# Shaping an antibody interface against monooxygenase YcnE

This site on the monooxygenase YcnE from Methanimicrococcus posed a mixed chemical problem. Its helices, loop and strand placed hydrophobic side chains beside charged and polar ones, and covering a polar group costs it favorable interactions with water.

Target sequence: MLIVNAVIKIKPGTEKEFLEKVQPLITASRKDEGCLSYALFKSTEEENSFMMIEQWENPEMLEKHSQQPHYLKFGEDAGPLMAAELSIQAYPVAD

Starting antibody Fv: VH: QITLKESGPTLVKPTQTLTLTCTFSGFSSGFFQMVASWIRQPPGKALEWLASIGIIDYESYNPSLKSRLTVTKDTSKNQVVLTMTNMDPVDTATYYCARIYMLYFDYWGQGTLVTVSS VL: DIQMTQSPSSLSTSVGDRVTITCRASQDIKDELAWYQQKPGKAPKLLIYDATSLQSGVASRFSGSGSGTDFTFTISSLQPEDVATYFCQQRRLFRWTFGQGTKLEIK

Predicted complex (target, then binder):
């Protein structure tokens, strides 16, 4: 099992558009092969900062997810809203 | 439009290590994912996939060549680097890098011919 | 690994003819197959993905069909610019393998 923390930092004033663009990604990603969970969280301490917290059966399922049309479309739609490059941290879980 | 370009030596001696660099350019998205493969083609022969690197730097290798290959990524330089050890004349080929998109290769570099001879 | 076997290895035919190339996978790959065109001295160009889907900017005379283990690539009416080598490629699980290629020539 793989835990993924994807840190998303957006430009000031773009939260409404970001949340609208990310919802189709979330809905479709929960149906992707090997997705165990997929949820967006907002920082309570840092403005314009979010984390997608994900669980995947294995690294190959995550890599396949990154190649899905809904992932790639979100990348195109969210790119202009990003204040920093997407930061993805993946942690293998023992047992 | 995304473009890829291979760079590195065009002539190596047997037993030497080959290092090739693939440089990405021409992308306009801040949500860009640099996911690529190295593929080679001996003169007049079929394409052979060598290695790939994914969004979490997940490395995949051709099983028959795995002990000789290393792929790395430097997103700050927009580069993907292939290292292949113990080169032999049978490794003479055109080496391509290609972008992985929807798990297919939609953009290819022009290729670089690497000749292995004494 | 999944072996891809193409047939025929070479083909010589006339402008305007229908061209058919087949590709067989050593195991079920669903629709996870692409067709590429490679002209002499050039990098391959993606034509067909997911067995049947035409890549953007590719002429409609090119088509693909099949699923599972048996796949077909068709040129409905051969044009002079279609002289090339054609490859199938499977994309199952980050371990890509290619067919040996079909060299297409004009009589």
């Amino acid at each position: 099992m793989l835990i993924v923390n994807a840190v998303i930092k957006i430009k000031p004033g773009t939260e409404k558009e970001f949340l609208e663009k990310v919802q189709p990604l979330i809905t479709a990603s929960r149906k992707d092969e090997g997705c165990l969970s997929y949820a967006l969280f907002k920082s309570t301490e840092e403005e314009n900062s979010f984390m997608m917290i994900e669980q995947w059966e294995n690294p190959e399922m995550l890599e396949k997810h990154s190649q899905q049309p809904h992932y790639l479309k979100f990348g195109e739609d969210a790119g202009p809203l990003m204040a920093a490059e997407l930061s993805i941290q993946a942690y293998p879980v023992a047992d | 439009q995304i473009t890829l370009k291979e760079s590195g030596p065009t002539l190596v001696k047997p037993t030497q290590t080959l290092t090739l660099t693939c440089t990405f350019s021409g992308f306009s998205s801040g949500f860009f994912q640099m996911v690529a493969s190295w593929i080679r083609q001996p003169p007049g022969k079929a394409l052979e996939w060598l290695a790939s690197i994914g969004i979490i730097d997940y490395e995949s290798y051709n099983p028959s060549l795995k002990s000789r290959l290393t792929v790395t990524k430097d997103t700050s330089k927009n580069q993907v680097v292939l290292t292949m050890t113990n080169m032999d004349p049978v490794d003479t080929a055109t080496y391509y890098c290609a972008r992985i998109y929807m798990l297919y290769f939609d953009y290819w570099g022009q290729g670089t011919l690497v000749t292995v001879s004494s | 690994d999944i072996q891809m076997t193409q047939s025929p290895s070479s083909l010589s035919t006339s402008v305007g003819d229908r061209v058919t190339i087949t590709c067989r996978a050593s195991q079920d790959i669903k629709d996870e197959l692409a067709w590429y065109q490679q002209k002499p001295g050039k990098a391959p160009k993606l034509l067909i993905y997911d067995a049947t889907s035409l890549q953007s900017g590719v002429a409609s005379r090119f088509s693909g069909s099949g699923s599972g283990t048996d796949f077909t690539f068709t040129i409905s009416s051969l044009q002079p610019e279609d002289v090339a080598t054609y490859f199938c490629q499977q994309r199952r699980l980050f371990r890509w393998t290619f067919g040996q290629g079909t060299k297409l020539e004009i009589k």

All structures and binding outcomes here were computed by a model, not measured. Numbering is sequential along each chain. Antibody residues are labelled VH or VL, and unlabelled residues belong to the target. Each candidate was made from, and compared with, the best design so far, called the parent.

## 1. VH Gly30Leu

VH Gly30, in CDR-H1, only grazed Gly79 and Glu85. Introducing leucine improved predicted binding, and the mutation was carried forward. The leucine packed against Met82, Ala84 and Glu85, and its backbone hydrogen-bonded to that of Leu86. VH Phe31 gained contact with Met82, and VH Phe32 with Leu72 and Gly75, suggesting that the leucine anchored CDR-H1.

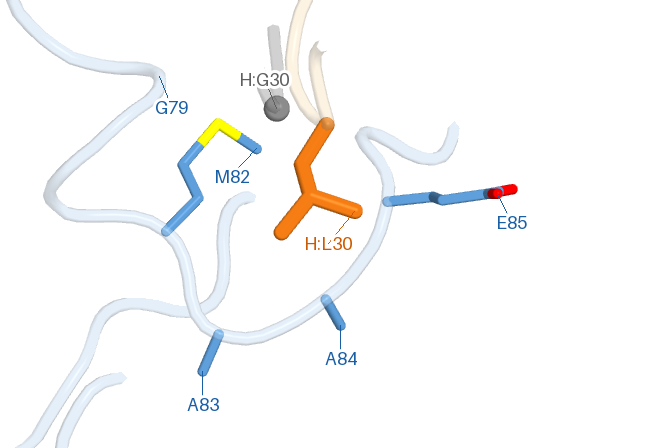
VH Gly30Leu, with the old residue gray, the new one orange, and target Gly79 and Met82 through Glu85 blue. Each close-up shows one of several predicted models, with close polar atoms joined by dashes; the text goes by what most predictions agree on, which may be fewer bonds.

## 2. VH Leu30Ser

VH Leu30 lay along the target loop from Met82 to Leu86. The serine variant's modelled interaction lost strength against the parent. Serine merely brushed Gly79, and VH Phe32 lost its helix contacts, although VH Gln33 gained hydrogen bonds to Ser66 and Gln67. A small polar side chain probably could not anchor CDR-H1.

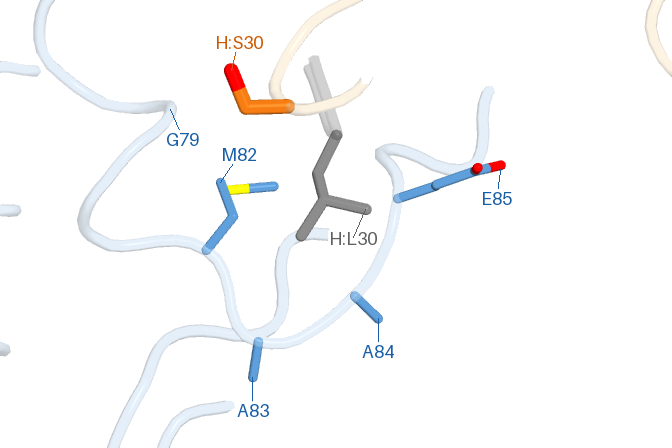
VH Leu30Ser beside target Gly79 and Met82 through Glu85.

## 3. VH Phe32Ser

VH Phe32 rested on helical residues Leu72, Gly75 and Glu76. The predicted effect of serine on affinity was detrimental. It hydrogen-bonded to Glu85 instead, while VH Leu30 lost its backbone bond and VH Phe31 left Tyr71. The polar contacts apparently did not repay the lost packing.

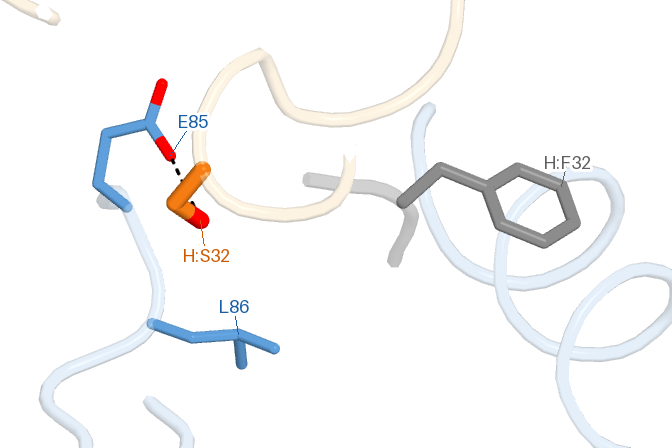
VH Phe32Ser near target Glu85 and Leu86, with the parent overlaid on the new pose.

## 4. VH Phe31Leu and VH Gly54Ile

VH Phe31 nestled among Tyr71, Phe74, Gly75, Met82 and Leu86, while VH Gly54, in CDR-H2, skimmed Glu63. Together, the mutations severely impaired predicted binding. No reliable bound arrangement emerged, so contacts could not explain the loss, and neither mutation could be singled out.

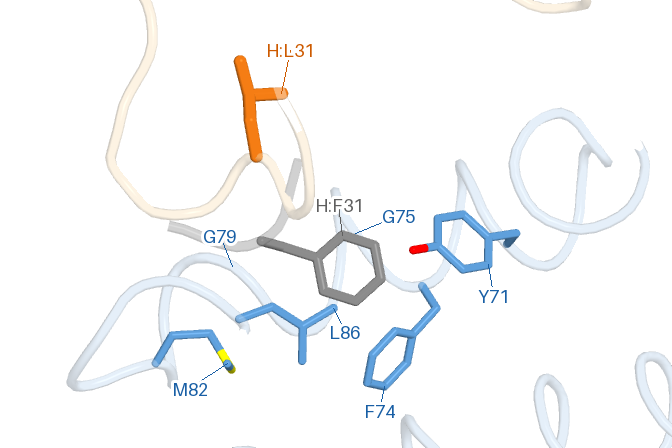
VH Phe31Leu with target Tyr71, Phe74, Met82 and Leu86.

## 5. VH Ile56Lys

VH Ile56, in CDR-H2, touched Leu62, Ile88 and Ala90, and its backbone hydrogen-bonded to Glu63. The variant's computed interaction was far weaker than the parent's. Lysine kept only the Ile88 contact, probably because its charge was poorly suited to this hydrophobic patch.

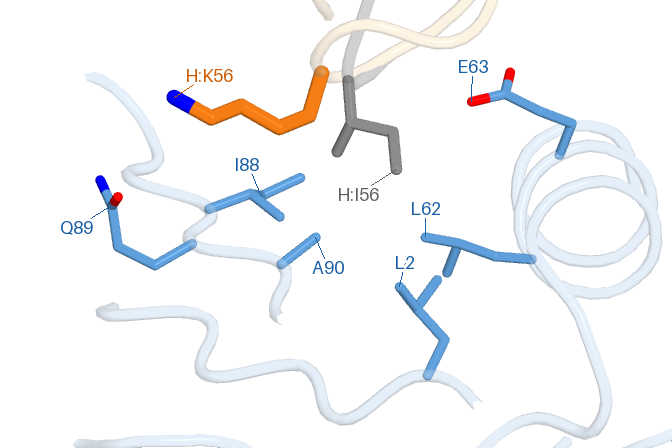
VH Ile56Lys with target Leu62, Glu63, Ile88 and Ala90.

## 6. VH Leu30Gln and VH Ile55Val

VH Leu30 gripped the target loop, while VH Ile55 contacted Leu62, Glu63 and Ser66. The pair's expected effect on affinity was strongly detrimental. Glutamine made only glancing loop contacts, valine lost Leu62, and VH Phe32 came off its helix. The resemblance to candidate 2 suggested a lost anchor, though valine may also have contributed.

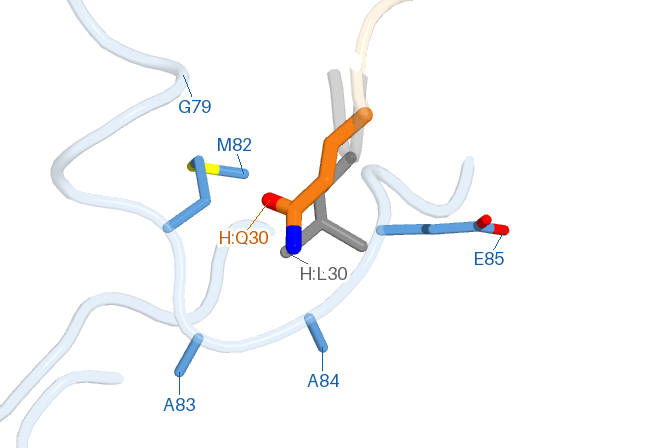
VH Leu30Gln beside target Gly79 and Met82 through Glu85.

## 7. VH Phe31Arg

VH Phe31 occupied the hydrophobic patch around Tyr71, Phe74 and Met82. In this binder, arginine impaired predicted binding. It scarcely reached Glu85, and VH Leu30 lost its loop packing. The patch likely favored a nonpolar ring over a charged group.

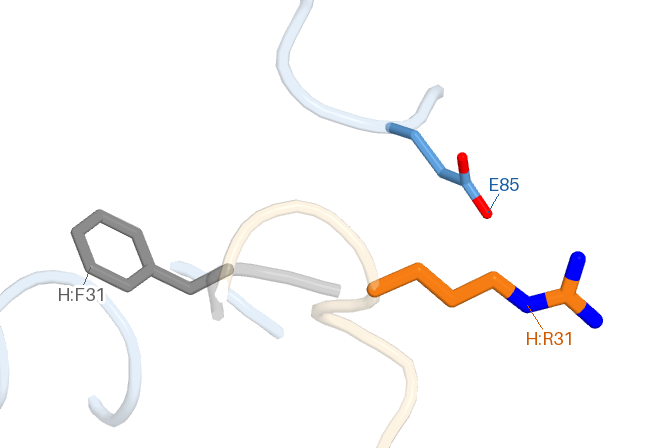
VH Phe31Arg near target Glu85, with the parent overlaid on the new pose.

## 8. VH Phe32Ile

VH Phe32 covered Leu72, Gly75 and Glu76. The isoleucine variant's modelled interaction weakened relative to the parent. Isoleucine settled against Glu85 instead, and CDR-H2 lost contacts with Leu62 and Ile88. Hydrophobicity alone seemed insufficient, perhaps because a flat ring lay better over Gly75.

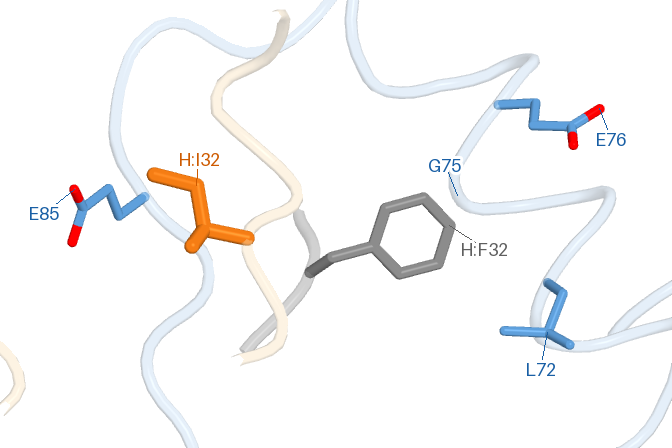
VH Phe32Ile with target Leu72, Gly75, Glu76 and Glu85.

## 9. VH Phe31Lys

VH Phe31 bridged the Tyr71 helix and the Met82 loop. The predicted effect of lysine on affinity was unfavorable. It lay against Glu85 and hydrogen-bonded to it through its backbone, while VH Leu30 lost its bond to Leu86. As with arginine, charge appeared ill-suited to the hydrophobic patch.

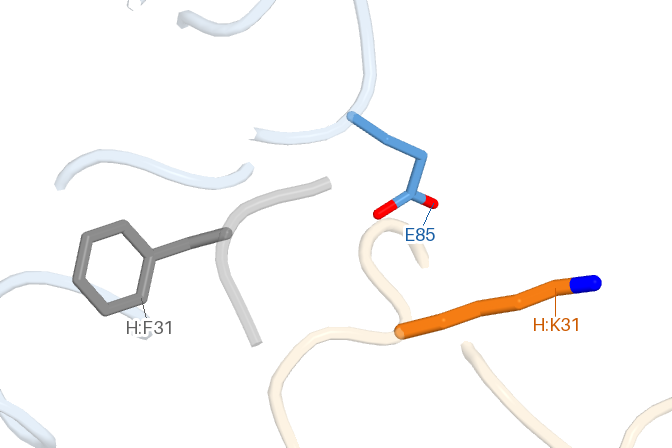
VH Phe31Lys near target Glu85, with the parent overlaid on the new pose.

## 10. VH Gly54Ser

VH Gly54 made only faint contact with Glu63. Introducing serine impaired computed binding. Serine pressed against Glu63, but VH Ile55 lost its Leu62 contact and its backbone bond to Glu63, and VH Tyr58 also left Glu63. Even a small side chain may have crowded CDR-H2.

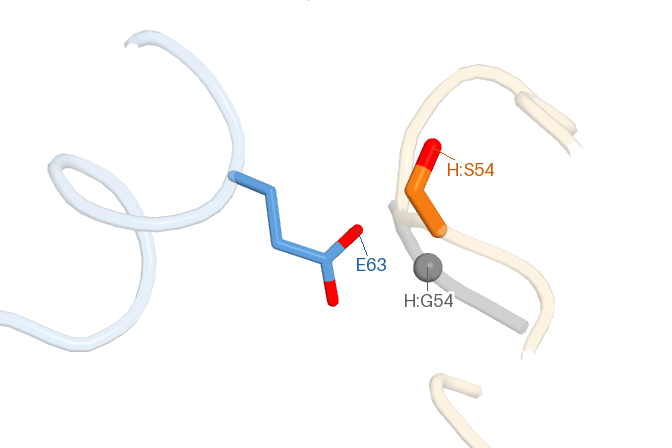
VH Gly54Ser beside target Glu63.

## 11. VH Met34Ile and VL Phe94His

VH Met34 had no lasting target contact, while VL Phe94, in CDR-L3, touched Glu60, Glu63 and Lys64. The variant's predicted interaction gained strength over the parent, and both mutations were kept. Histidine retained Glu63 and Lys64, isoleucine still made no steady contact, and VH Leu30 gained Ala83. A polar ring may have suited these charged neighbors, but neither mutation was tested alone.

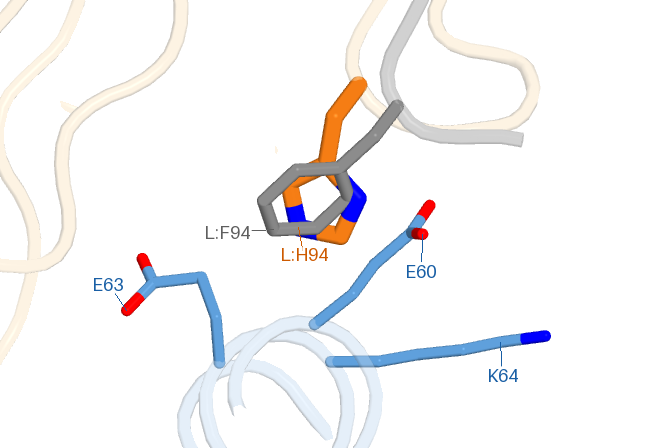
VL Phe94His with target Glu60, Glu63 and Lys64.

## 12. VH Met102Gly

VH Met102, in CDR-H3, touched Leu72 and hydrogen-bonded to Gln67 through its backbone. The expected effect of glycine on affinity was beneficial, and this candidate became the parent. Glycine hardly touched either residue, and VH Leu103 also lost its backbone bond to Gln67. The contacts did not explain the gain.

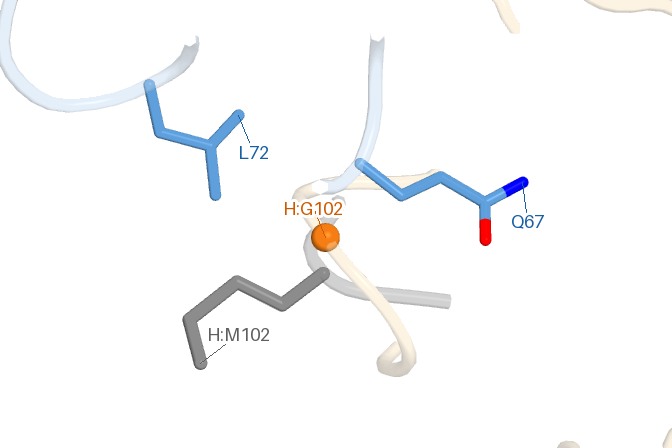
VH Met102Gly with target Gln67 and Leu72.

## 13. VH Tyr101Asn

VH Tyr101, in CDR-H3, packed against Leu72 and Glu76 and hydrogen-bonded to the latter. Substituting asparagine impaired predicted binding. It only grazed Leu72, probably being too short to supply either the packing or the hydrogen bond.

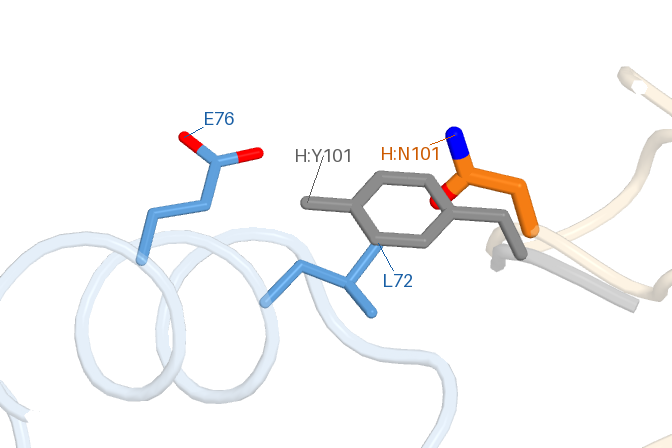
VH Tyr101Asn with target Leu72 and Glu76.

## 14. VH Phe32Thr

VH Phe32 still lay across Leu72, Gly75 and Glu76. The threonine variant's modelled interaction fell far below the parent's in strength. Its placement was too uncertain to assign contacts, but the result, like those for serine and isoleucine, fitted a need for a broad ring.

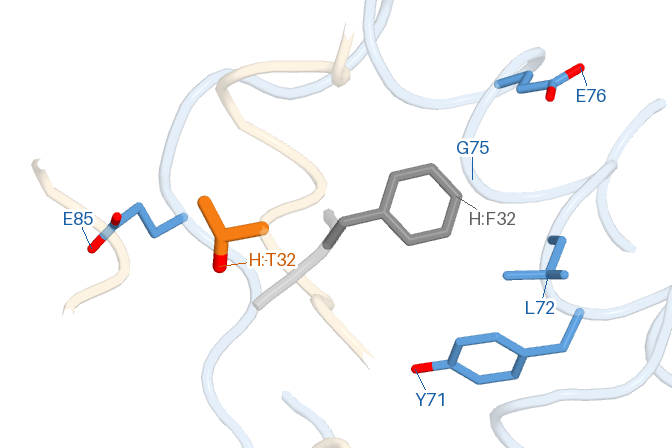
VH Phe32Thr with target Tyr71, Leu72, Gly75 and Glu76.

## 15. VH Leu30Ile and VH Tyr101Val

VH Leu30 held Met82 through Leu86, and VH Tyr101 engaged Leu72 and Glu76. The combined effect on predicted affinity was strongly detrimental. Isoleucine preserved the loop contacts and added Gly79, whereas valine only brushed Gln67. Losing the tyrosine seemed the likelier cause, given candidate 13, but a cost from isoleucine could not be excluded.

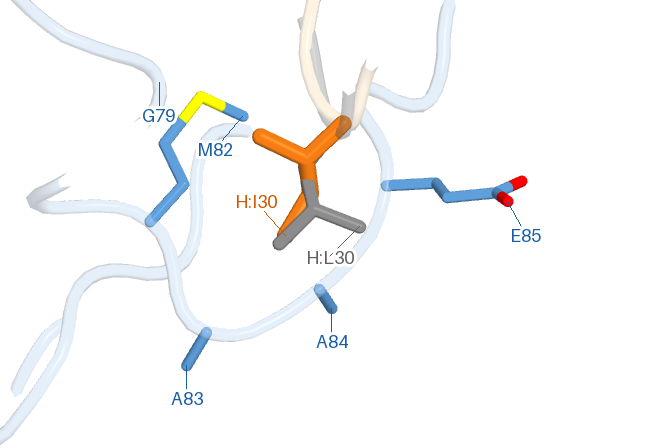
VH Leu30Ile beside target Gly79 and Met82 through Glu85.

## 16. VH Phe31Ile

VH Phe31 contacted Tyr71, Phe74, Gly75, Met82 and Leu86. Placing isoleucine here impaired computed binding. It kept Gly75 and Met82 and added Ala78 and Gly79, but missed Leu86 and both aromatic residues. The patch apparently rewarded phenylalanine's reach and shape as well as its hydrophobicity.

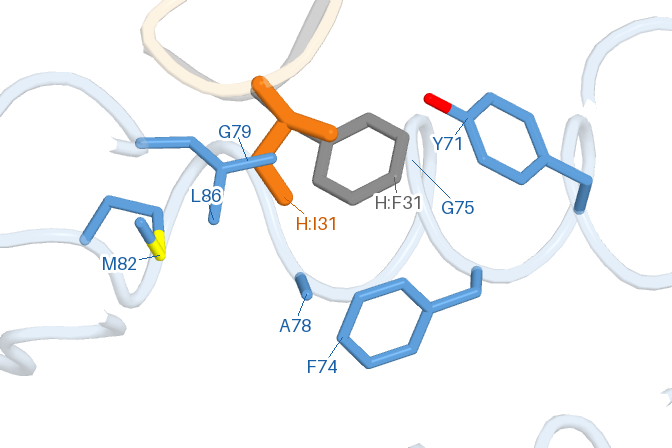
VH Phe31Ile with target Tyr71, Phe74, Gly75, Ala78 and Met82.

## 17. VH Gln33Leu

VH Gln33, in CDR-H1, lightly touched Ile88. The leucine variant's predicted interaction lost much strength against the parent. Leucine packed against Tyr71 and Leu86, and the antibody shifted, gaining contacts with Gln67 and Pro69. VH Leu30 lost its backbone bond, and VH Phe32 left Leu72 and Gly75. The new leucine may have competed with VH Phe31 for the same patch.

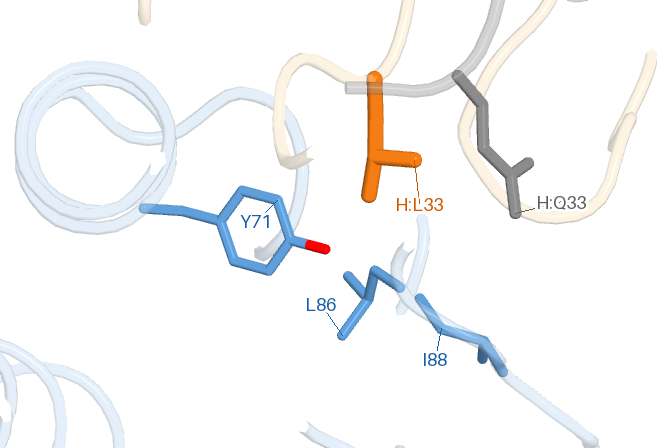
VH Gln33Leu with target Tyr71, Leu86 and Ile88.

## What this target wants from a binder

Candidate 12 was the best design, with far better predicted binding than the start. It carried VH Gly30Leu, VH Met34Ile, VH Met102Gly and VL Phe94His.

Final sequence: VH: QITLKESGPTLVKPTQTLTLTCTFSGFSSLFFQIVASWIRQPPGKALEWLASIGIIDYESYNPSLKSRLTVTKDTSKNQVVLTMTNMDPVDTATYYCARIYGLYFDYWGQGTLVTVSS VL: DIQMTQSPSSLSTSVGDRVTITCRASQDIKDELAWYQQKPGKAPKLLIYDATSLQSGVASRFSGSGSGTDFTFTISSLQPEDVATYFCQQRRLHRWTFGQGTKLEIK

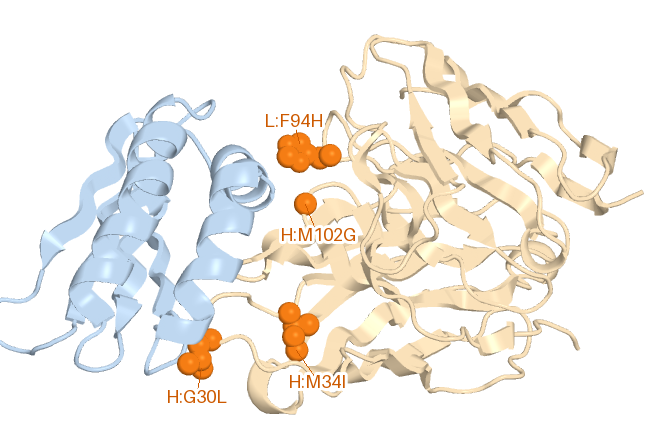
The final complex, with the target pale blue, the antibody pale orange, and side chains that differ from the start as orange spheres.

The predictions favored a hydrophobic CDR-H1 of specific shape. VH Leu30 lay along the target loop with a backbone bond to Leu86, VH Phe31 met Tyr71 and Phe74, and VH Phe32 covered Leu72 and Gly75. They also favored nonpolar VH Ile56 against Ile88 and Ala90, and VH Tyr101 for both packing and hydrogen bonding to Glu76.

VH Ile55 and VH Tyr58 added helix contacts, and VL His94 hydrogen-bonded to Glu60 in the final model, though none was varied alone. Glycine was preferred to serine at VH 54 and to methionine at VH 102.

The predictions disfavored positive charge at VH 31 or VH 56 despite the nearby glutamates, smaller replacements for the rings at VH 31, VH 32 and VH 101, and leucine at VH 33, where new hydrophobic contacts came at the expense of existing ones.